# Redesigning a minibinder against a bacterial PAAR domain-containing protein

The target was a bacterial PAAR domain-containing protein.

Target sequence: MQQYTNEITPEIRESSSQEHYDEDFLASCDSKTREELEDFNKQVSRPLASIFRFAVVGSITRNGGVIRNASAGSPTGGYKMARVGDRVVYADGSEATIISGAGVARLMQGASAALVGSMLDNGEEIISTPQSSGRLVFREGDTFPKGFLTMPGSKH

Starting binder: NIKELLKKLKKAADKFKKKMEEFVANNADFEGDPDVKYTFEFAKKILKRLEKLIKKLEKDSDDKKLFKRAKILVAIIQHLLNLLFQ

Here is the predicted structure of the unmutated complex.
């Protein structure tokens, strides 16, 4: 089973630079509409700064823990998404709980979605996921949303 | 048929408004996803422009230039909604 990380590959960089409206469509627009569409294309084509793929059933931690169950997961890429509160299972039968996630960027029944980069209560990190398409994309100039990869009780 | 074109524009605007309300209801925290937030706000802006054009066409339904502009805005909103609903 292939595993994907948060690495920005050439394929992701190319697919994230798409223009949504071709020159013929833009030429058919009045000048105000054309300017707004050009601004939209510019905004959604800004250089990638980071990506975070959703953790799912089959995602792996650094020391070989695996997400075996997703309690309320919506599907992404054919897999059920995990969330904060879901368990990771190790080969020795021990378990750990996912404790950080996407925050308000993606909520699933009141708990934030788990990501590649989410932390567990045993100090481990989810490092890979078996699905490639479900991800959050942050571009230059974006800020992380409320609660993003924040450990419980880390308020100021 | 100008009357029929205006009716179709009004129907499209109502449909888009309902789709955007549906999106908010099912994605209450979309503001945390920058691409989704920006796309939604852009669709909202274009829908408001479409609604203003429809009001102008209700008063002066012979303006073929405004009908062309309105059709273009319908195409843009439909595309933006397709992006939001994947």
């Amino acid at each position: 089973m292939q595993q994907y990380t948060n690495e920005i590959t050439p394929e992701i960089r190319e697919s994230s630079s798409q223009e949504h409206y071709d020159e013929d469509f833009l030429a058919s627009c009045d000048s105000k509409t054309r300017e707004e569409l050009e601004d939209f294309n510019k905004q959604v084509s800004r250089p990638l700064a980071s990506i975070f793929r959703f953790a799912v059933v089959g995602s792996i931690t650094r020391n070989g823990g695996v997400i075996r169950n997703a309690s309320a997961g919506s599907p992404t890429g054919g897999y059920k998404m995990a969330r904060v509160g879901d368990r990771v299972v190790y080969a020795d039968g021990s378990e750990a709980t996912i404790i950080s996630g996407a925050g308000v960027a993606r909520l699933m029944q009141g708990a934030s979605a788990a990501l590649v980069g989410s932390m567990l209560d045993n100090g481990e990190e989810i490092i890979s996921t078996p699905q490639s398409s479900g991800r959050l994309v942050f571009r230059e100039g974006d800020t992380f949303p409320k609660g993003f990869l924040t450990m419980p009780g880390s308020k100021h | 048929n100008i009357k029929e074109l205006l009716k179709k524009l009004k129907k499209a605007a109502d449909k888009f408004k309902k789709k955007m309300e549906e999106f908010v209801a099912n994605n209450a925290d979309f503001e945390g996803d920058p691409d989704v937030k920006y796309t939604f706000e852009f669709a909202k802006k274009i829908l408001k422009r479409l609604e203003k054009l429809i009001k102008k066409l209700e008063k002066d339904s012979d303006d073929k230039k405004l009908f062309k502009r309105a059709k273009i805005l319908v195409a843009i909103i439909q595309h933006l909604l397709n992006l939001l609903f994947q």

All structures and outcomes here are computed predictions, with no experimental measurement behind them.

## I76V/H79K

The predicted binding of the I76V/H79K candidate was on par with that of the parent sequence, which was kept. In the binder's third helix, the smaller V76 still reached target Y21, F25 and L37. K79, like the histidine before it, hydrogen-bonded to target H20, so both substitutions largely preserved the existing contacts.

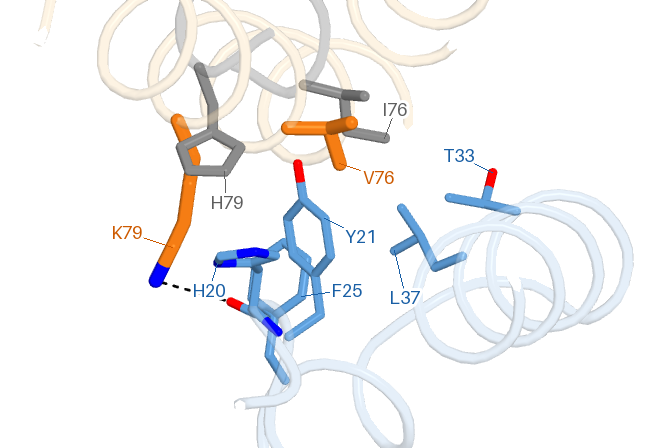
I76V/H79K near target H20, Y21, F25 and L37, with old side chains in gray, new ones in orange and target residues in blue. Throughout, dashed lines are the polar contacts of just the one model drawn; the text follows the consensus of the predictions, so the two can differ.

## R69Y/I76M

According to the model, R69Y/I76M likely diminished binding sharply. Binder R69, in the third helix, had only grazed target D30, and tyrosine found no lasting partner. M76 kept the isoleucine's contacts and added target T33. The contacts did not explain so large a loss.

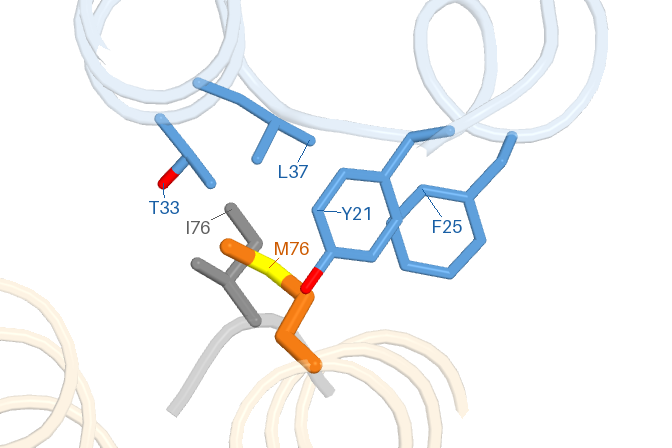
I76M beside target Y21, F25, T33 and L37.

## D33Q/Y38L

If tested, D33Q/Y38L should come out ahead of the parent sequence. In the binder's loop, D33 had merely brushed target A105 and L136. The longer, neutral glutamine settled against both and hydrogen-bonded to the A105 backbone, plausibly a better match for these nonpolar residues than a carboxylate. In the second helix, L38 kept the tyrosine's contact with target Q43 but gave up F40. Neither substitution was tried alone, and the pair was carried forward as the new parent sequence.

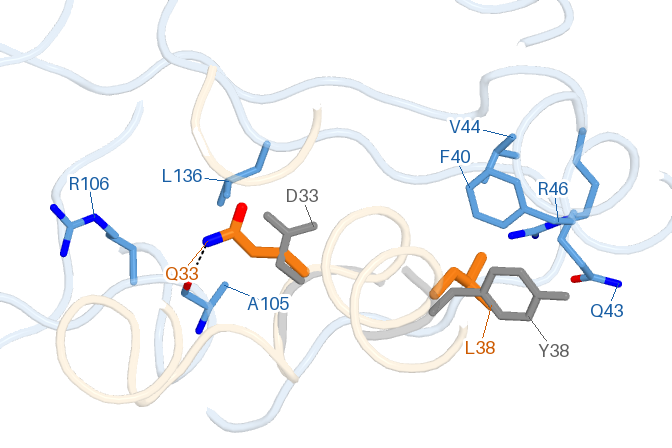
D33Q/Y38L with target F40, Q43, A105 and L136.

## R49M/R69K

R49M/R69K was expected to leave the complex about as strong as before. Binder R49, in the second helix, had formed salt bridges with target D30 and E36 and a hydrogen bond to T33, all of which methionine lost. Meanwhile, K69 rested against target D30, and binder K45 moved against E36. The arginine's polar network therefore looked dispensable here, but the candidate was not adopted.

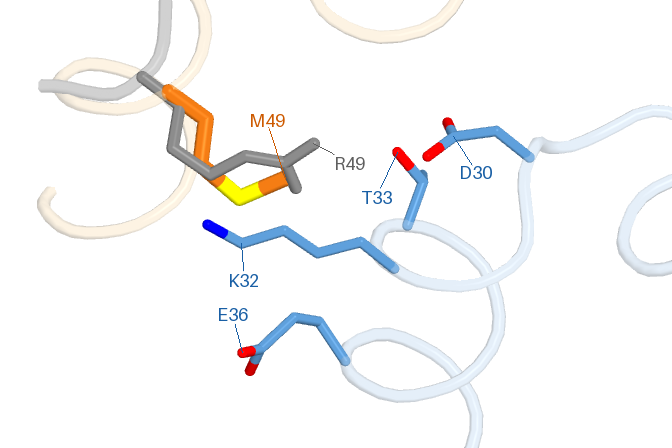
R49M near target D30, K32, T33 and E36.

## R49H/I76Y

With R49H/I76Y in place, the binder appeared in the model to underperform the parent sequence by a wide margin. H49 traded the salt bridges for hydrogen bonds to target T33 and E36. Y76 lost target Y21, and neighboring binder residues I72 and A75 came away from C29 and F25. Since losing those salt bridges had been tolerated earlier, a bulky tyrosine displacing the third helix was the likelier cause.

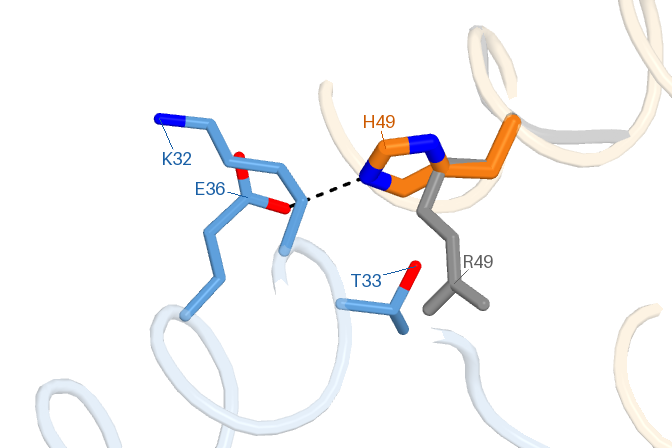
R49H near target K32, T33 and E36, with the old binder laid onto the new pose.

## L38F/L83Y

The prediction for L38F/L83Y was that binding went down. Phenylalanine at binder position 38 regained target F40 while keeping Q43, and Y83, near the end of the third helix, touched target H20 as leucine had. Farther away, binder R49 lost its contacts with target D30 and K32. The larger rings may have shifted the fit, though the contacts gave no clear cause.

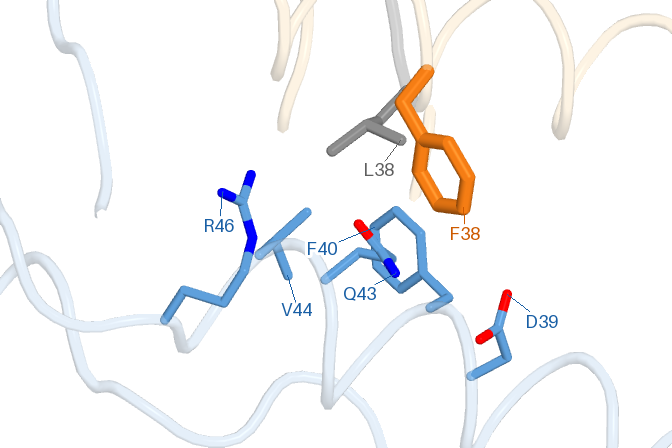
L38F beside target F40, Q43 and R46.

## P34I/L73F

The P34I/L73F candidate had weaker predicted binding than the parent sequence. Binder P34, at the start of the second helix, had lain against target F138 and D142, whereas isoleucine kept only D142. Neighboring Q33 also loosened against target A105. Position 73, in the third helix, stayed peripheral. Proline suits helix starts and stacks well on aromatic rings, so its removal may have unsettled this corner.

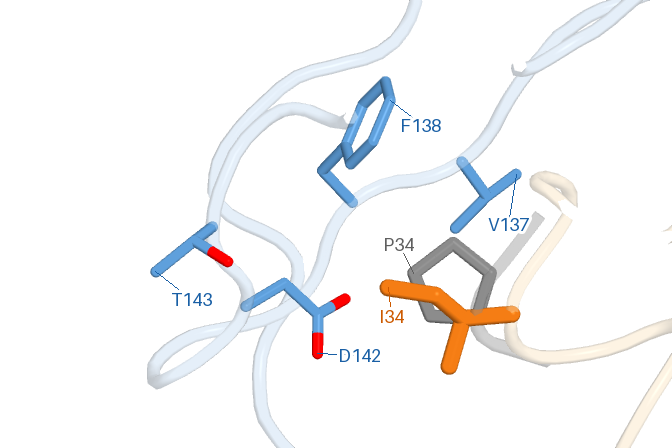
P34I near target F138 and D142.

## D29R/G32R

By the model's account, D29R/G32R likely weakened binding substantially. In the binder's loop, D29 had hydrogen-bonded to the backbone of target L107. R29 lost that bond and hardly reached the target, while R32 leaned on target V104. The arginines may have been unwelcome along a largely nonpolar target loop whose own R106 is positively charged.

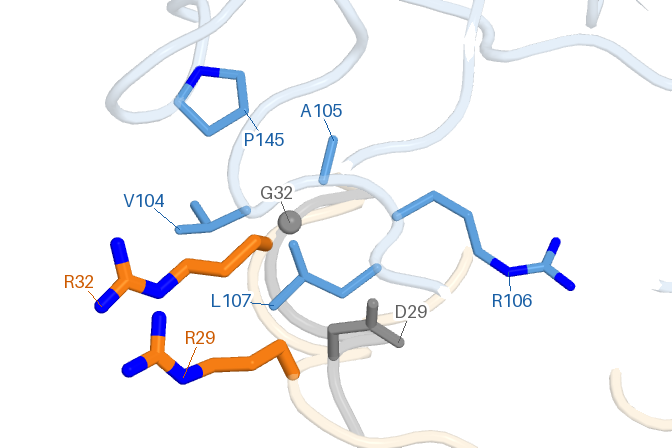
D29R/G32R alongside target V104, A105, R106 and L107.

## D35V/F42N

In a binding test, D35V/F42N would be expected to fall behind the parent sequence. Both substitutions removed contacts from the binder's second helix. V35 touched target V44 but gave up the aspartate's salt bridge to R139. F42 had covered target E36, L37 and F40, a surface the small, polar asparagine scarcely reached. Either loss could have accounted for the decline.

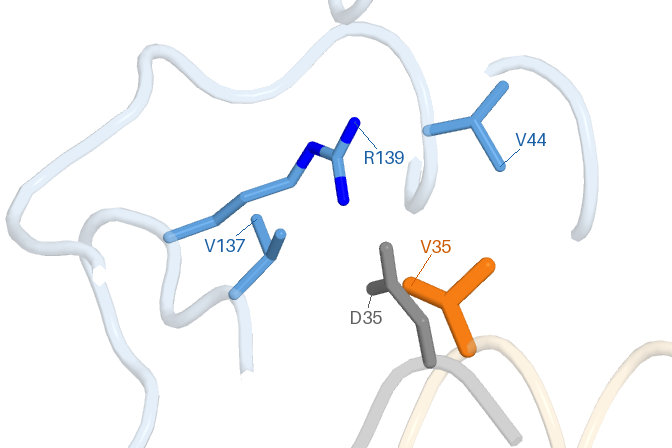
D35V with target V44, V137 and R139.

## D29W/L80Q

D29W/L80Q was predicted to strengthen the complex. In the binder's loop, W29 exchanged the backbone hydrogen bond to target L107 for contact with R106, and tryptophan's broad ring is generally a good partner for arginine. In the third helix, Q80 kept the leucine's contact with target F40 and added a hydrogen bond to Y21. Binder R69 also gained a salt bridge to target D30. Either substitution could have helped, and together they became part of the parent sequence.

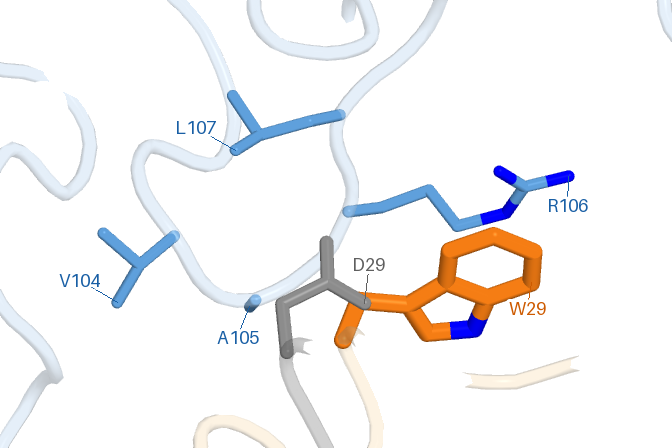
D29W beside target R106 and L107.

## A12S/I72V

Carrying A12S/I72V, the binder appeared to match the parent sequence in predicted binding. Position 12, in the binder's first helix, had no stable target contact before or after. In the third helix, I72 had rested on target C29, which the shorter valine only skimmed, suggesting that this contact contributed little. The parent sequence stayed unchanged.

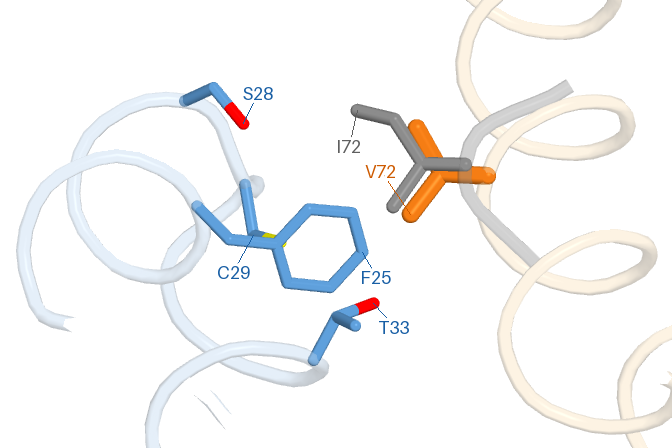
I72V near target F25, C29 and T33.

## I72V/A75I

For I72V/A75I, computed binding was flat. Binder V72 again drew back from target C29, while isoleucine at nearby position 75 reached target F25, which the parent's alanine had not reliably touched. The added hydrophobic contact brought no net benefit, and the candidate was set aside.

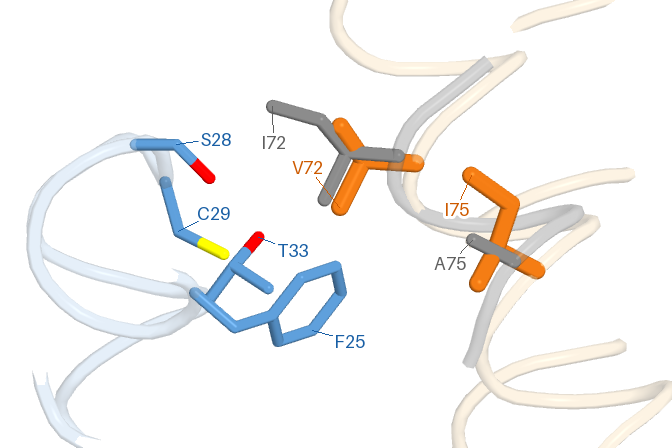
I72V/A75I next to target F25 and C29.

## D14G/I72V

Modelled binding for D14G/I72V was comparable to that of the parent sequence, which was retained. Position 14, in the binder's first helix, stayed clear of the target, and V72 once more made only glancing contacts. That valine had now been tolerated alongside three different substitutions.

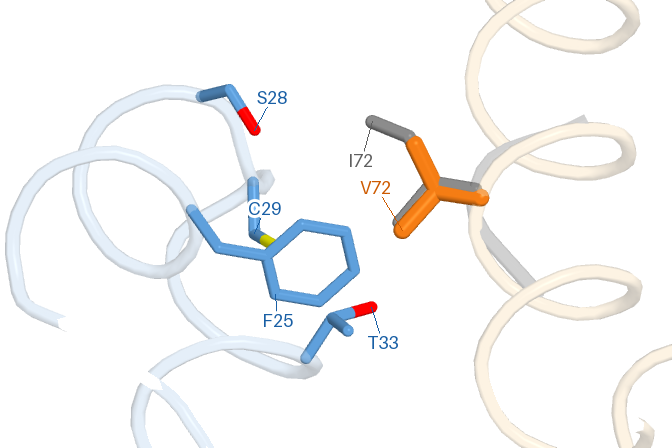
I72V facing target F25, S28, C29 and T33.

## G32Y/R69D

The model suggested that G32Y/R69D likely had no effect on binding. In the binder's loop, Y32 lay against target V104, A105 and P145, where glycine had made little contact. D69 replaced the salt bridge to target D30 with a meeting of negative charges. A gain and a loss may have cancelled, or neither mattered much. Neither substitution was kept.

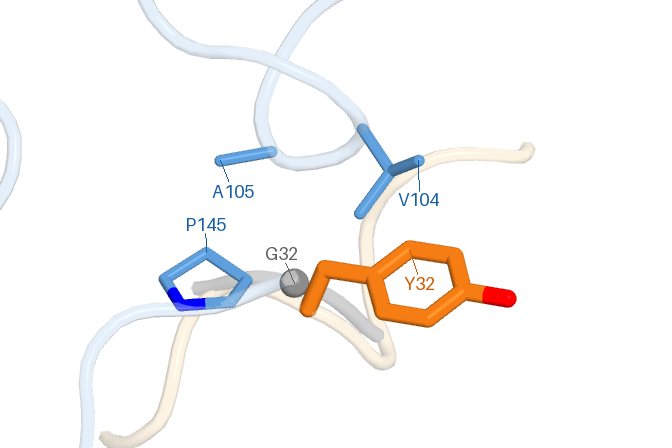
G32Y with target V104, A105 and P145.

## Q33F/F42I

If tested, Q33F/F42I should finish far behind the parent sequence. Binder F33 reached a hydrophobic cluster including target L136, F138 and F148, but could not make glutamine's hydrogen bond to the A105 backbone. I42 lost target L37, and binder K45 and R69 lost their salt bridges. The new hydrophobic contacts apparently failed to make up for these losses.

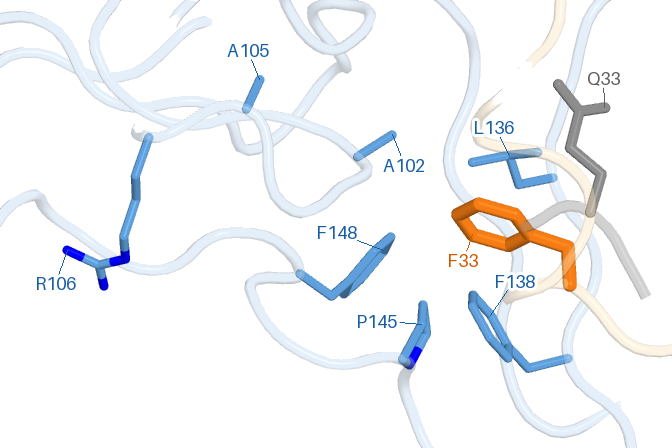
Q33F among target A102, L136, F138, P145 and F148.

## Q33V/I76V

Q33V/I76V was expected to weaken the complex greatly. Binder V33 still touched target A105 but lost both the backbone hydrogen bond and L136. V76 retained target Y21, F25 and L37. Because I76V had been tolerated in an earlier background, losing the glutamine was the more probable cause.

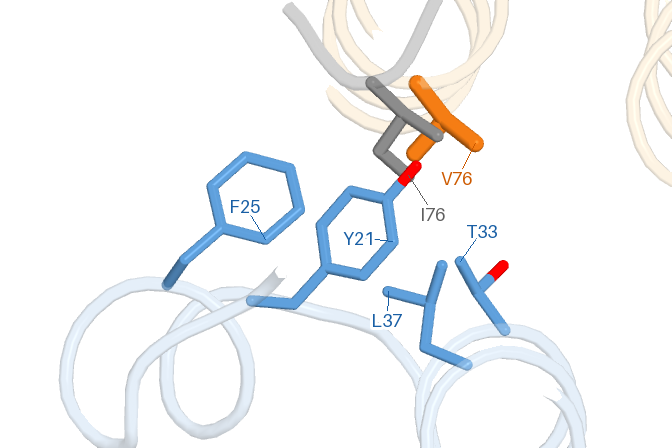
I76V beside target Y21, F25 and L37.

## R69A/L83R

With R69A/L83R, the modelled binder appeared to hold level with the parent sequence. A69 gave up the salt bridge to target D30, while R83 formed one with target E19, which leucine had simply touched. Binder K45 also lost its bridge to target E36. Rearranging these charge pairs offered no net advantage, so the parent sequence stood.

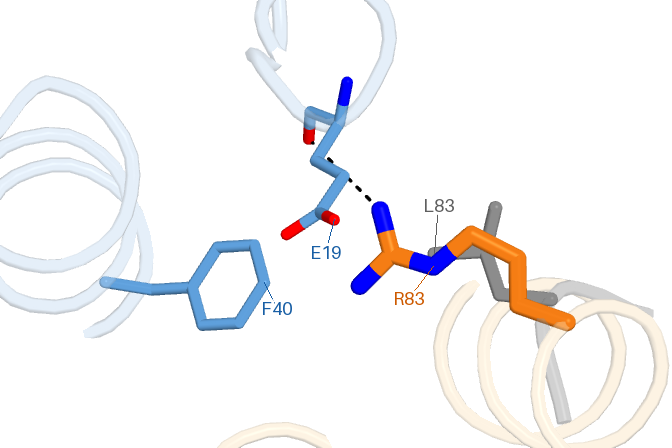
R69A/L83R's position 83 substitution, L83R, near target E19 and F40.

## L38R/K45R

The model's call for L38R/K45R was that binding stayed flat. Binder R38 kept target Q43 and gained a salt bridge to D142, but also approached the positive R46 and R139, perhaps offsetting the attraction. R45 preserved the lysine's salt bridge to target E36. This candidate was not carried forward.

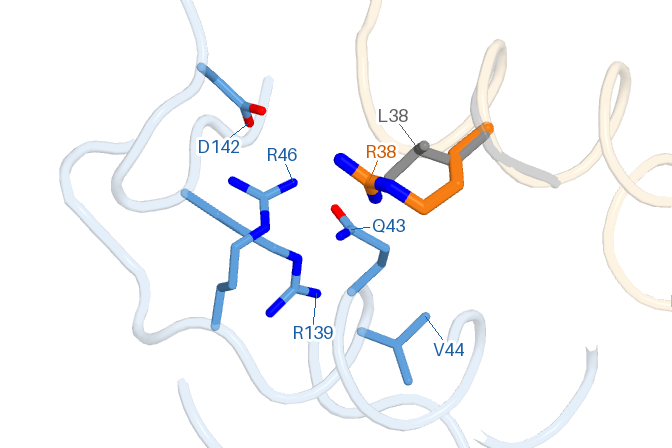
L38R among target Q43, R46, R139 and D142.

## The final design

The best design combined D33Q/Y38L with D29W/L80Q. It was predicted to bind far better than the starting binder, with a confidently modelled interface.

Final binder: NIKELLKKLKKAADKFKKKMEEFVANNAWFEGQPDVKLTFEFAKKILKRLEKLIKKLEKDSDDKKLFKRAKILVAIIQHQLNLLFQ

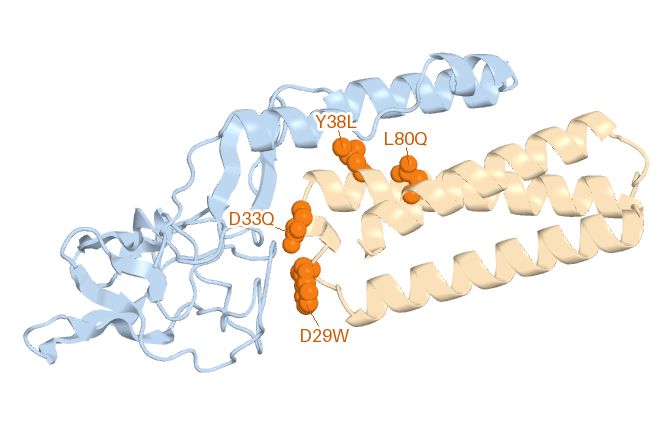
The final complex, with the target in pale blue, the binder in pale orange and side chains that differ from the start as orange spheres.

## What this target wants from a binder

In the binder's loop, the predictions favored glutamine at position 33, able to hydrogen-bond to the target's A105 backbone while touching L136, and tryptophan at 29 against target R106. In the second helix, they favored P34 against target F138, an acidic residue at 35 for R139, leucine at 38 beside Q43, and an aromatic ring at 42 over L37 and F40. In the third helix, they favored a compact, branched side chain at 76 for target Y21, F25 and L37, and glutamine at 80 to bond with Y21.

Salt bridges from binder positions 45, 49, 69 and 83 looked more negotiable. The predictions argued against hydrophobic replacements for Q33, smaller residues at 42, methionine or tyrosine at 76, and arginines at both 29 and 32. Because every substitution came paired with another, these single-position preferences remain inferences.